Biochemist: Which surface of the target, a DUF1902 domain-containing protein from Parvibaculum sp., does this nanobody cover?

The target sequence is: MAGRLVIRAEWDEEAKVWIATSEDLPGLVTEAATVEQLIERAKAVIPELLEANGIAWDSSTPIHIMADRVEKFEATH

The starting nanobody is: QVQLQESGGGLVQAGGSLRLSCAASGTIVSSNIMGWYRQAPGKQREWVAGILRGGRTVYADFVKGRFTISRDNAKNTVFLQMNSLKPEDTAVYYCNRNPNGEALGKGPWGKGTQVTVSS

Predicted structure:
Amino acid sequence: MAGRLVIRAEWDEEAKVWIATSEDLPGLVTEAATVEQLIERAKAVIPELLEANGIAWDSSTPIHIMADRVEKFEATH
Amino acid sequence: QVQLQESGGGLVQAGGSLRLSCAASGTIVSSNIMGWYRQAPGKQREWVAGILRGGRTVYADFVKGRFTISRDNAKNTVFLQMNSLKPEDTAVYYCNRNPNGEALGKGPWGKGTQVTVSS
Repeated sequence: MAGRLVIRAEWDEEAKVWIATSEDLPGLVTEAATVEQLIERAKAVIPELLEANGIAWDSSTPIHIMADRVEKFEATH
Repeated sequence: QVQLQESGGGLVQAGGSLRLSCAASGTIVSSNIMGWYRQAPGKQREWVAGILRGGRTVYADFVKGRFTISRDNAKNTVFLQMNSLKPEDTAVYYCNRNPNGEALGKGPWGKGTQVTVSS
């Protein structure tokens, strides 16, 4: 089976946005307020990145989104 | 009309350091995802580092902690501090804006600044 494109979404607590990067697509750097918006923005630029990096792509190859967010909880007493 | 002017390149010995600058006009650097790119002779331009609107930074894997992107919003300028330089870092370096997350930047491109690392 052909491989997949992995996109890592990391939460930036100070900026209140998700940041998308990918080791499979060097130069994919985008941000959005929600993971859903982030996916749309990433998908919009993936074809251009594939062509620019000379990466062959099968239209059936999936995009794998891995979201990572560290949260603190406040214990109030 | 956006204009980006790169400077700070030069000839340096392996292990040395350089600090590149990108002075911008016609756009506000803090309102964009900004990036540094490089192109060696006979190779495609490749992304090096990015700084997001909120100030978060991201780097290509080959940087391995050697470079630091930063900005000075009052001067509308983006920087690339380059440490532990290697001969394979030899290239023309460019900055560009990435307003919609487009990885290879959206021209127009500046002339760039030449970085040459000798052994």

Structural biologist: It covers strands bearing hydrophobic and acidic side chains, plus an adjoining loop and helix. All structures and binding effects here are predictions, and none is a measurement. Numbering runs sequentially along each chain, without an antibody scheme. Each step edits the best design so far, called the parent.

Biochemist: Does I33D/A103S give the target a stronger partner than the starting nanobody?

Structural biologist: No, a much weaker one is predicted. Binder I33, in CDR1, rests against target V29, T30 and E31, while binder A103, in CDR3, meets target L49. Both become polar, and the variant has no reliable placement. This step cannot separate their effects.

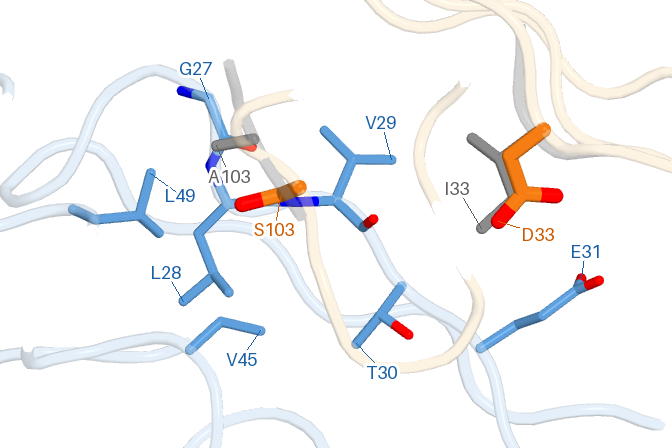
I33D/A103S near target V29, T30, E31 and L49, with old side chains gray, new ones orange and target residues blue. These views use one predicted model apiece and draw its polar contacts as dashes; a bond that most other predictions lack is treated as absent in the text.

Biochemist: True or false: with R53F/G101N, the binder no longer binds as well as the parent.

Structural biologist: True, it is predicted to bind less well. Binder R53, in CDR2, forms a salt bridge with target E31, which phenylalanine cannot do. Binder G101, in CDR3, only grazes target V29, T30 and V45. The lost charge may matter, but the new arrangement is uncertain.

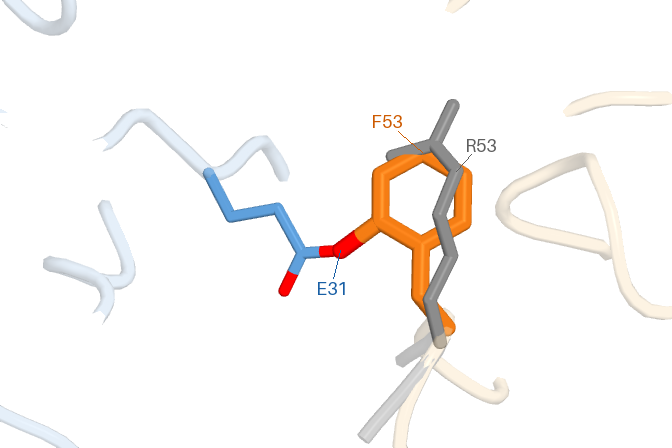
R53F beside target E31.

Biochemist: Compared with the parent, has R56I improved binding?

Structural biologist: No, predicted binding has declined sharply. Binder R56, in CDR2, pairs with target E10 and lies against target I19. Isoleucine is hydrophobic but cannot form that salt bridge, which probably explains the loss, although its own contacts remain unclear.

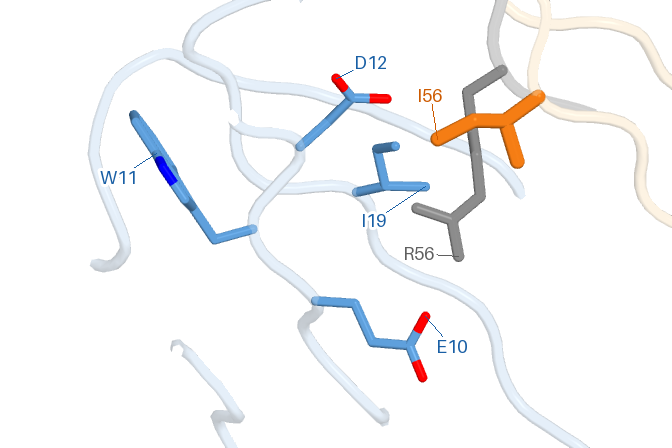
R56I with target E10, W11, D12 and I19.

Biochemist: Should I expect I33D alone to boost binding?

Structural biologist: No, expect a steep decline. This edit is damaging even without A103S. No dependable pose emerges, but aspartate would put a negative charge beside the target's hydrophobic V29 and acidic E31, a plausible mismatch with both.

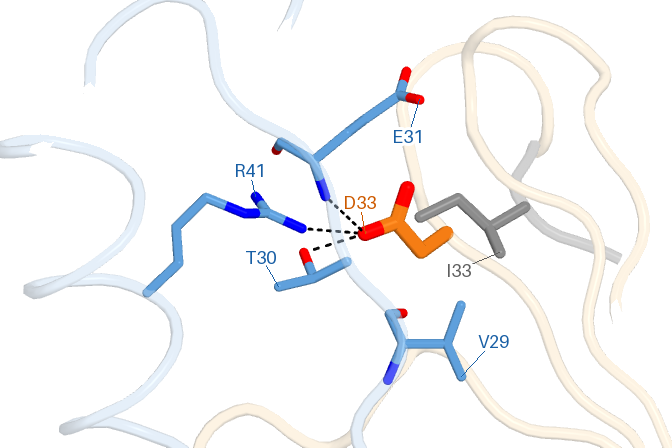
I33D with target V29, T30, E31 and R41.

Biochemist: After R53L, does the binder bind more or less avidly?

Structural biologist: Less avidly, the prediction suggests. Leucine offers nonpolar bulk but nothing to replace arginine's attraction to target E31. That explanation is an inference, since the variant cannot be positioned with confidence.

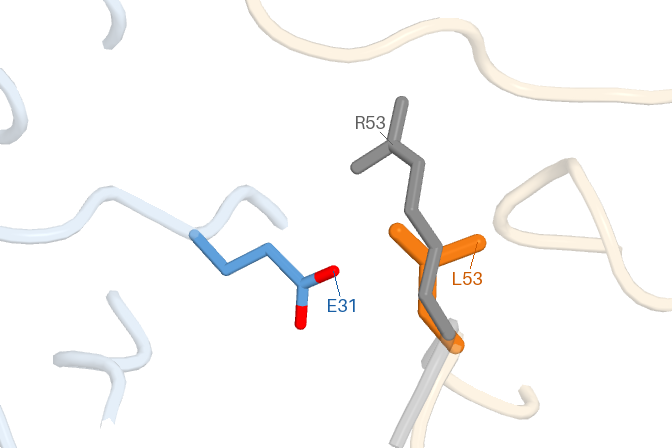
R53L beside target E31.

Biochemist: Up, down or flat: how does I33W affect binding?

Structural biologist: Down, and far down in the prediction. Tryptophan's large ring may not fit where isoleucine meets target V29, T30 and E31. Its contacts are uncertain, but hydrophobic character alone seems insufficient here.

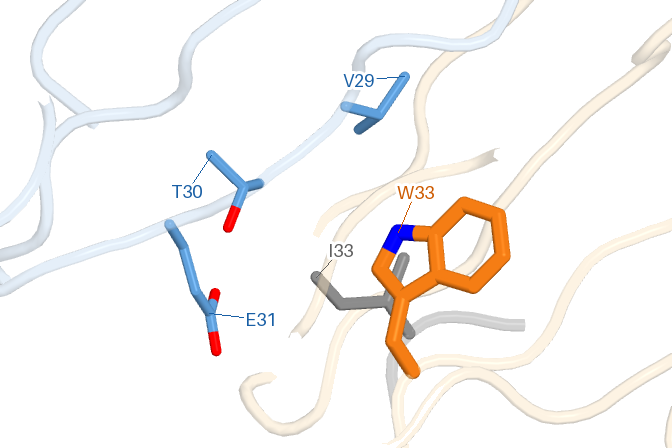
I33W with target V29, T30 and E31.

Biochemist: Could you check whether G105F gives the target a stronger partner?

Structural biologist: Yes, a stronger partner is predicted. Binder G105, in CDR3, has no consistent contact, whereas phenylalanine reaches A52 on the target helix. Covering that small nonpolar side chain may supply the gain. G105F joins the parent.

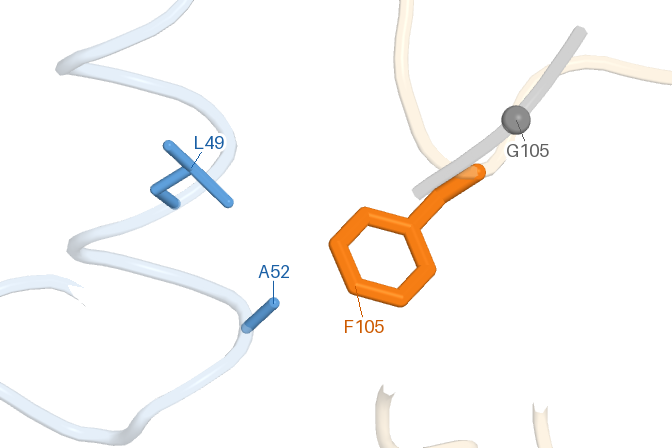
G105F near target L49 and A52, with the old binder overlaid on the new pose.

Biochemist: True or false: with N100D, the binder falls short of this new parent.

Structural biologist: False; it is predicted to bind better now. Binder N100, in CDR3, only brushes the target. Aspartate hydrogen-bonds to target T30 and makes a salt bridge and a backbone hydrogen bond with target R41, so a negative charge seems to suit this spot. Elsewhere, binder N98 gains a hydrogen bond to the backbone of target G27, and binder L104 meets target E48. The parent now carries N100D/G105F.

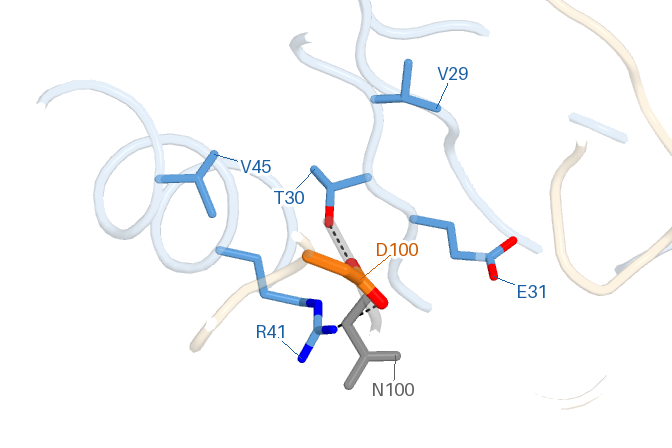
N100D near target T30, E31 and R41, with the old binder overlaid on the new pose.

Biochemist: Has the R53W version improved on that parent?

Structural biologist: No, computed binding has declined greatly. Tryptophan still touches target E31 but loses the salt bridge, and binder D100 loses its own with target R41. Contact alone apparently cannot replace arginine's charge.

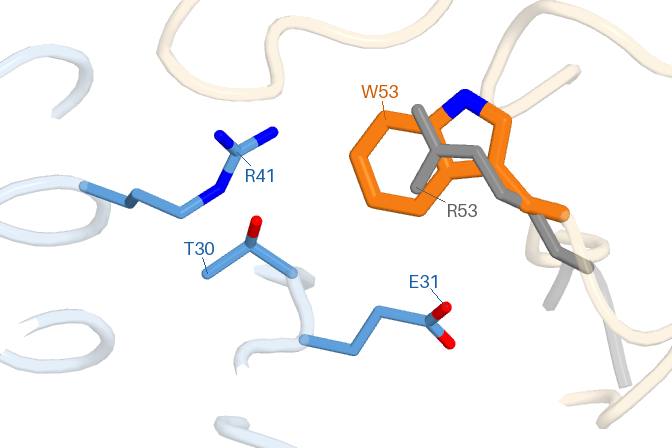
R53W with target T30, E31 and R41.

Biochemist: Should I expect a boost from I33M?

Structural biologist: No, expect a large decline. Methionine touches target V29, T30 and E31 just as isoleucine does, but hydrogen bonds from binder N98 to target G27 and binder D100 to target R41 disappear. Perhaps the longer, flexible chain supports the surrounding interface less well.

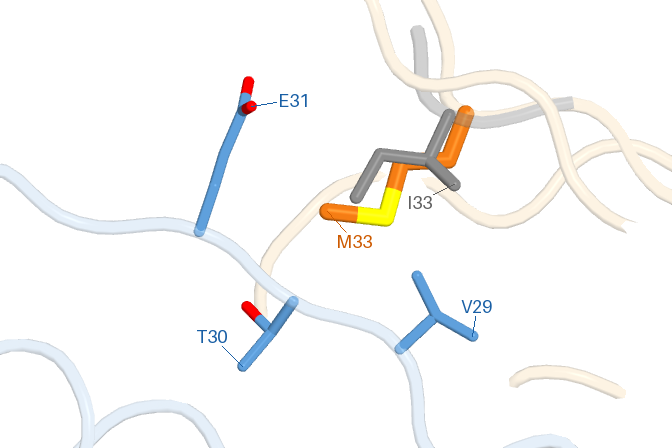
I33M with target V29, T30 and E31.

Biochemist: After A103G/F105L, is binding more or less avid?

Structural biologist: Apparently neither; predicted binding looks unchanged. Binder position 103 now only skims target V45 and E48, as either alanine or glycine. Binder L105 keeps phenylalanine's backbone hydrogen bond to target E48 but not its packing. Binder D100 also loses its bonds to target R41, at no evident net cost. The parent stays.

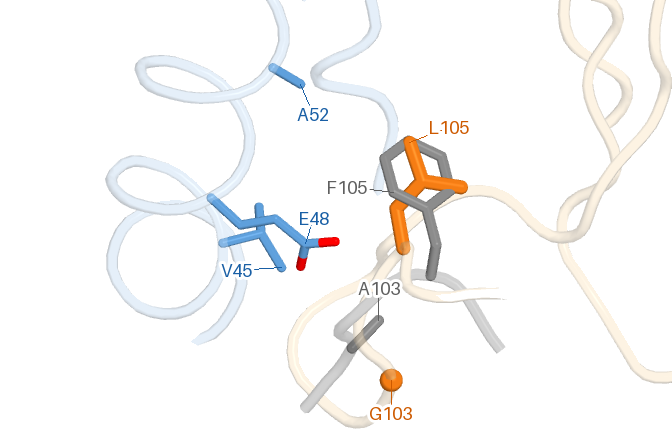
A103G/F105L with target V45, E48 and A52.

Biochemist: Up, down or flat for D100N/G101S?

Structural biologist: Down, as modelled. Restoring asparagine reduces the bonds with target T30 and R41 to glancing contact, while binder S101, like glycine, hardly engages the target. This fits the earlier benefit of aspartate, though serine may share responsibility.

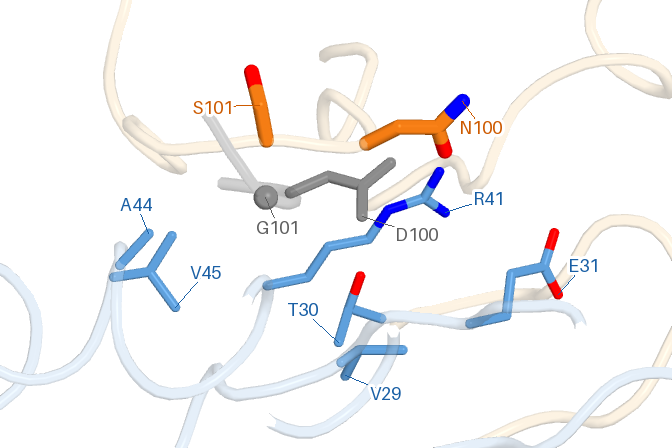
D100N/G101S with target T30, R41, A44 and V45.

Biochemist: Does R53D give the target a stronger partner than the parent?

Structural biologist: No, a far weaker one is expected. The salt bridge to target E31 gives way to neighbouring negative charges, which probably repel. The binder's CDR3 also loses contacts with target G27, R41 and V45.

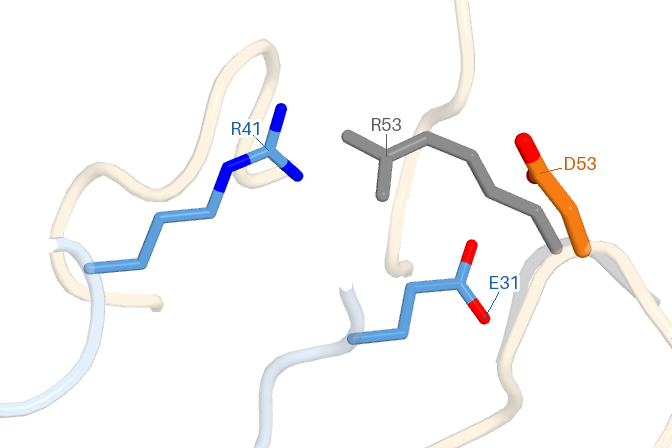
R53D with target E31 and R41.

Biochemist: True or false: with I33L, the binder no longer matches the parent.

Structural biologist: True, it binds less well in the prediction. Leucine keeps contact with target T30 and E31 but loses V29, and binder N98 loses its hydrogen bond to target G27. Since leucine and isoleucine are isomers, shape seems to matter, consistent with the other replacements here.

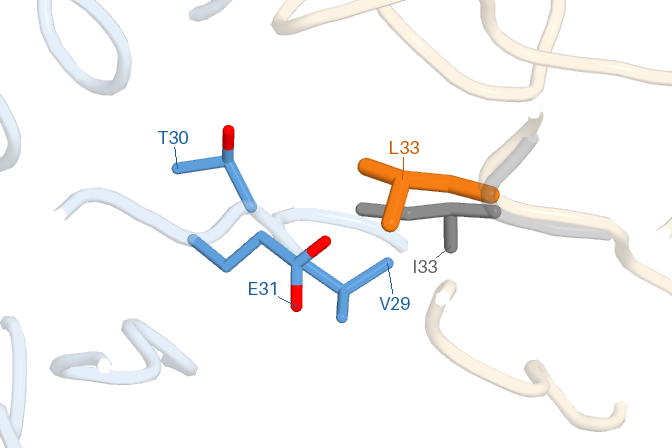
I33L with target V29, T30 and E31.

Biochemist: Compared with the parent, has R53Q/P99N improved binding?

Structural biologist: No, modelled binding has declined. Binder Q53 hydrogen-bonds to target E31 but forms no salt bridge. Binder position 99, in CDR3, contacts target V45 either way, while binder D100 loses its backbone hydrogen bond to target R41. The missing charge is again a suspect, but removing proline's rigidity could contribute.

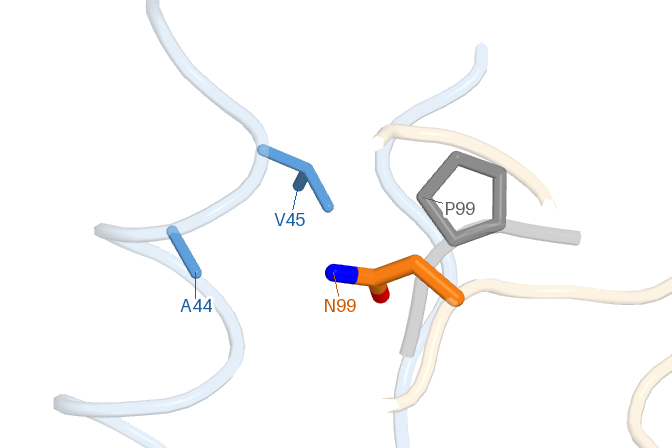
P99N near target A44 and V45, with the old binder overlaid on the new pose.

Biochemist: Should I expect G101Y to boost binding?

Structural biologist: No, expect no real change. Tyrosine settles against target R41, which glycine only grazes, but binder D100 loses its salt bridge and backbone hydrogen bond to that residue. The effects may cancel, and the edit is not kept.

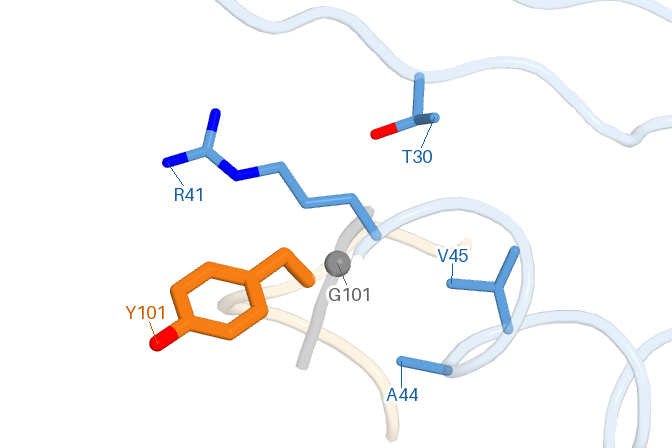
G101Y with target T30, R41, A44 and V45.

Biochemist: After L104H, does it bind more or less avidly?

Structural biologist: Neither, it seems; computed binding is about the same. In CDR3, leucine lies against target E48 and makes a backbone hydrogen bond with it. Histidine also offers packing and a hydrogen bond there, plausibly an even trade. The parent keeps leucine.

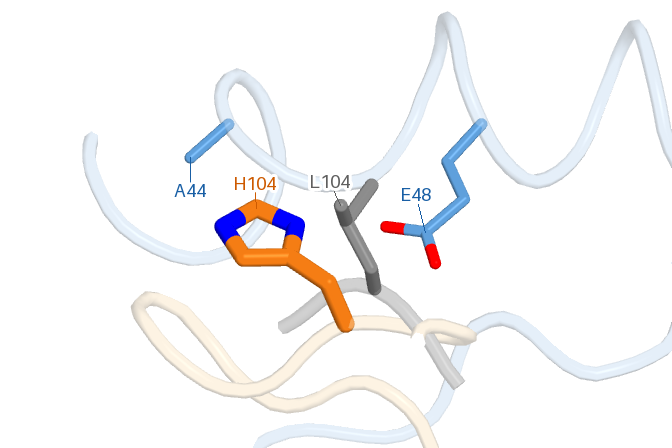
L104H with target A44 and E48.

Biochemist: Up, down or flat: how does L52F/L104P affect binding?

Structural biologist: Up, by prediction. In CDR2, binder F52 retains leucine's contacts with target I19, V29 and E31 and adds T21 and T30. Binder P104 gives up the backbone hydrogen bond to target E48 but nestles against V45, E48 and L49 on that helix. Binder R53 and D100 gain backbone hydrogen bonds with target E31, while binder N98 loses its bond to target G27. Broader packing probably helps, though neither edit can be credited alone. Both are kept.

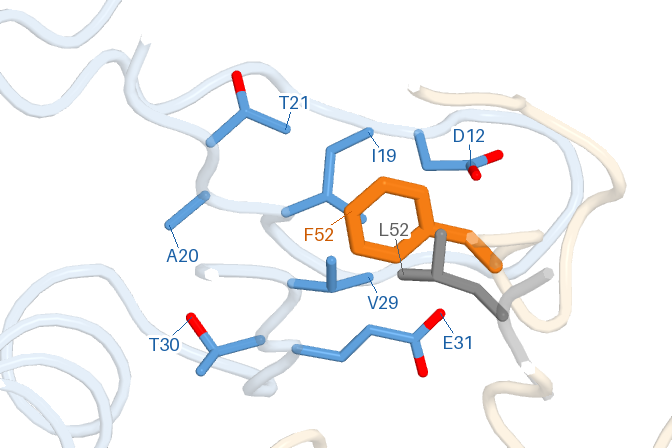
L52F with target I19, T21, V29, T30 and E31.

Biochemist: Which design is best overall?

Structural biologist: The one carrying L52F/N100D/L104P/G105F, which has a confidently modelled interface and is predicted to bind far better than the start. Its sequence is: QVQLQESGGGLVQAGGSLRLSCAASGTIVSSNIMGWYRQAPGKQREWVAGIFRGGRTVYADFVKGRFTISRDNAKNTVFLQMNSLKPEDTAVYYCNRNPDGEAPFKGPWGKGTQVTVSS

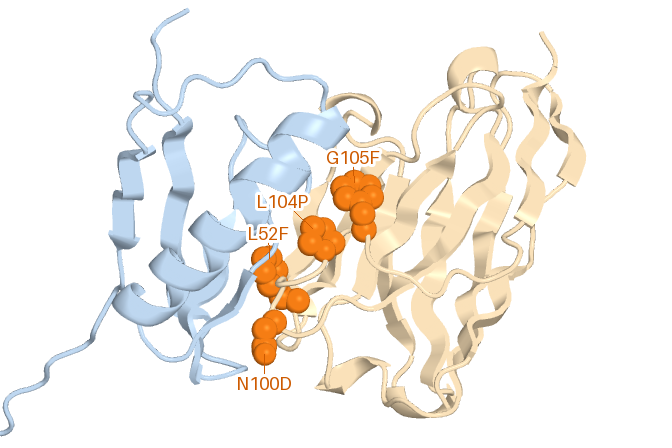
The whole final complex, with the target pale blue, the binder pale orange and the L52F/N100D/L104P/G105F side chains as orange spheres.

Biochemist: So what does this target want from a binder?

Structural biologist: The predictions favor closely fitted hydrophobic side chains around target V29, bordered by complementary charges. Binder I33 outperforms every replacement tried, and shares that patch with binder F52 and the unedited framework residues W47 and V58. Binder R53 and R56 pair with target E31 and E10, while binder D100 and E102 pair with target R41, although some variants lose the D100 salt bridge without a net penalty.

Along the target helix, the favored design has nonpolar rings at binder positions 104 and 105, covering target V45, E48, L49 and A52. This part of CDR3 appears more tolerant of change. The predictions argue against altering the shape or charge of binder I33, replacing the arginine at binder position 53 or 56, or putting an acid at binder position 53, opposite target E31.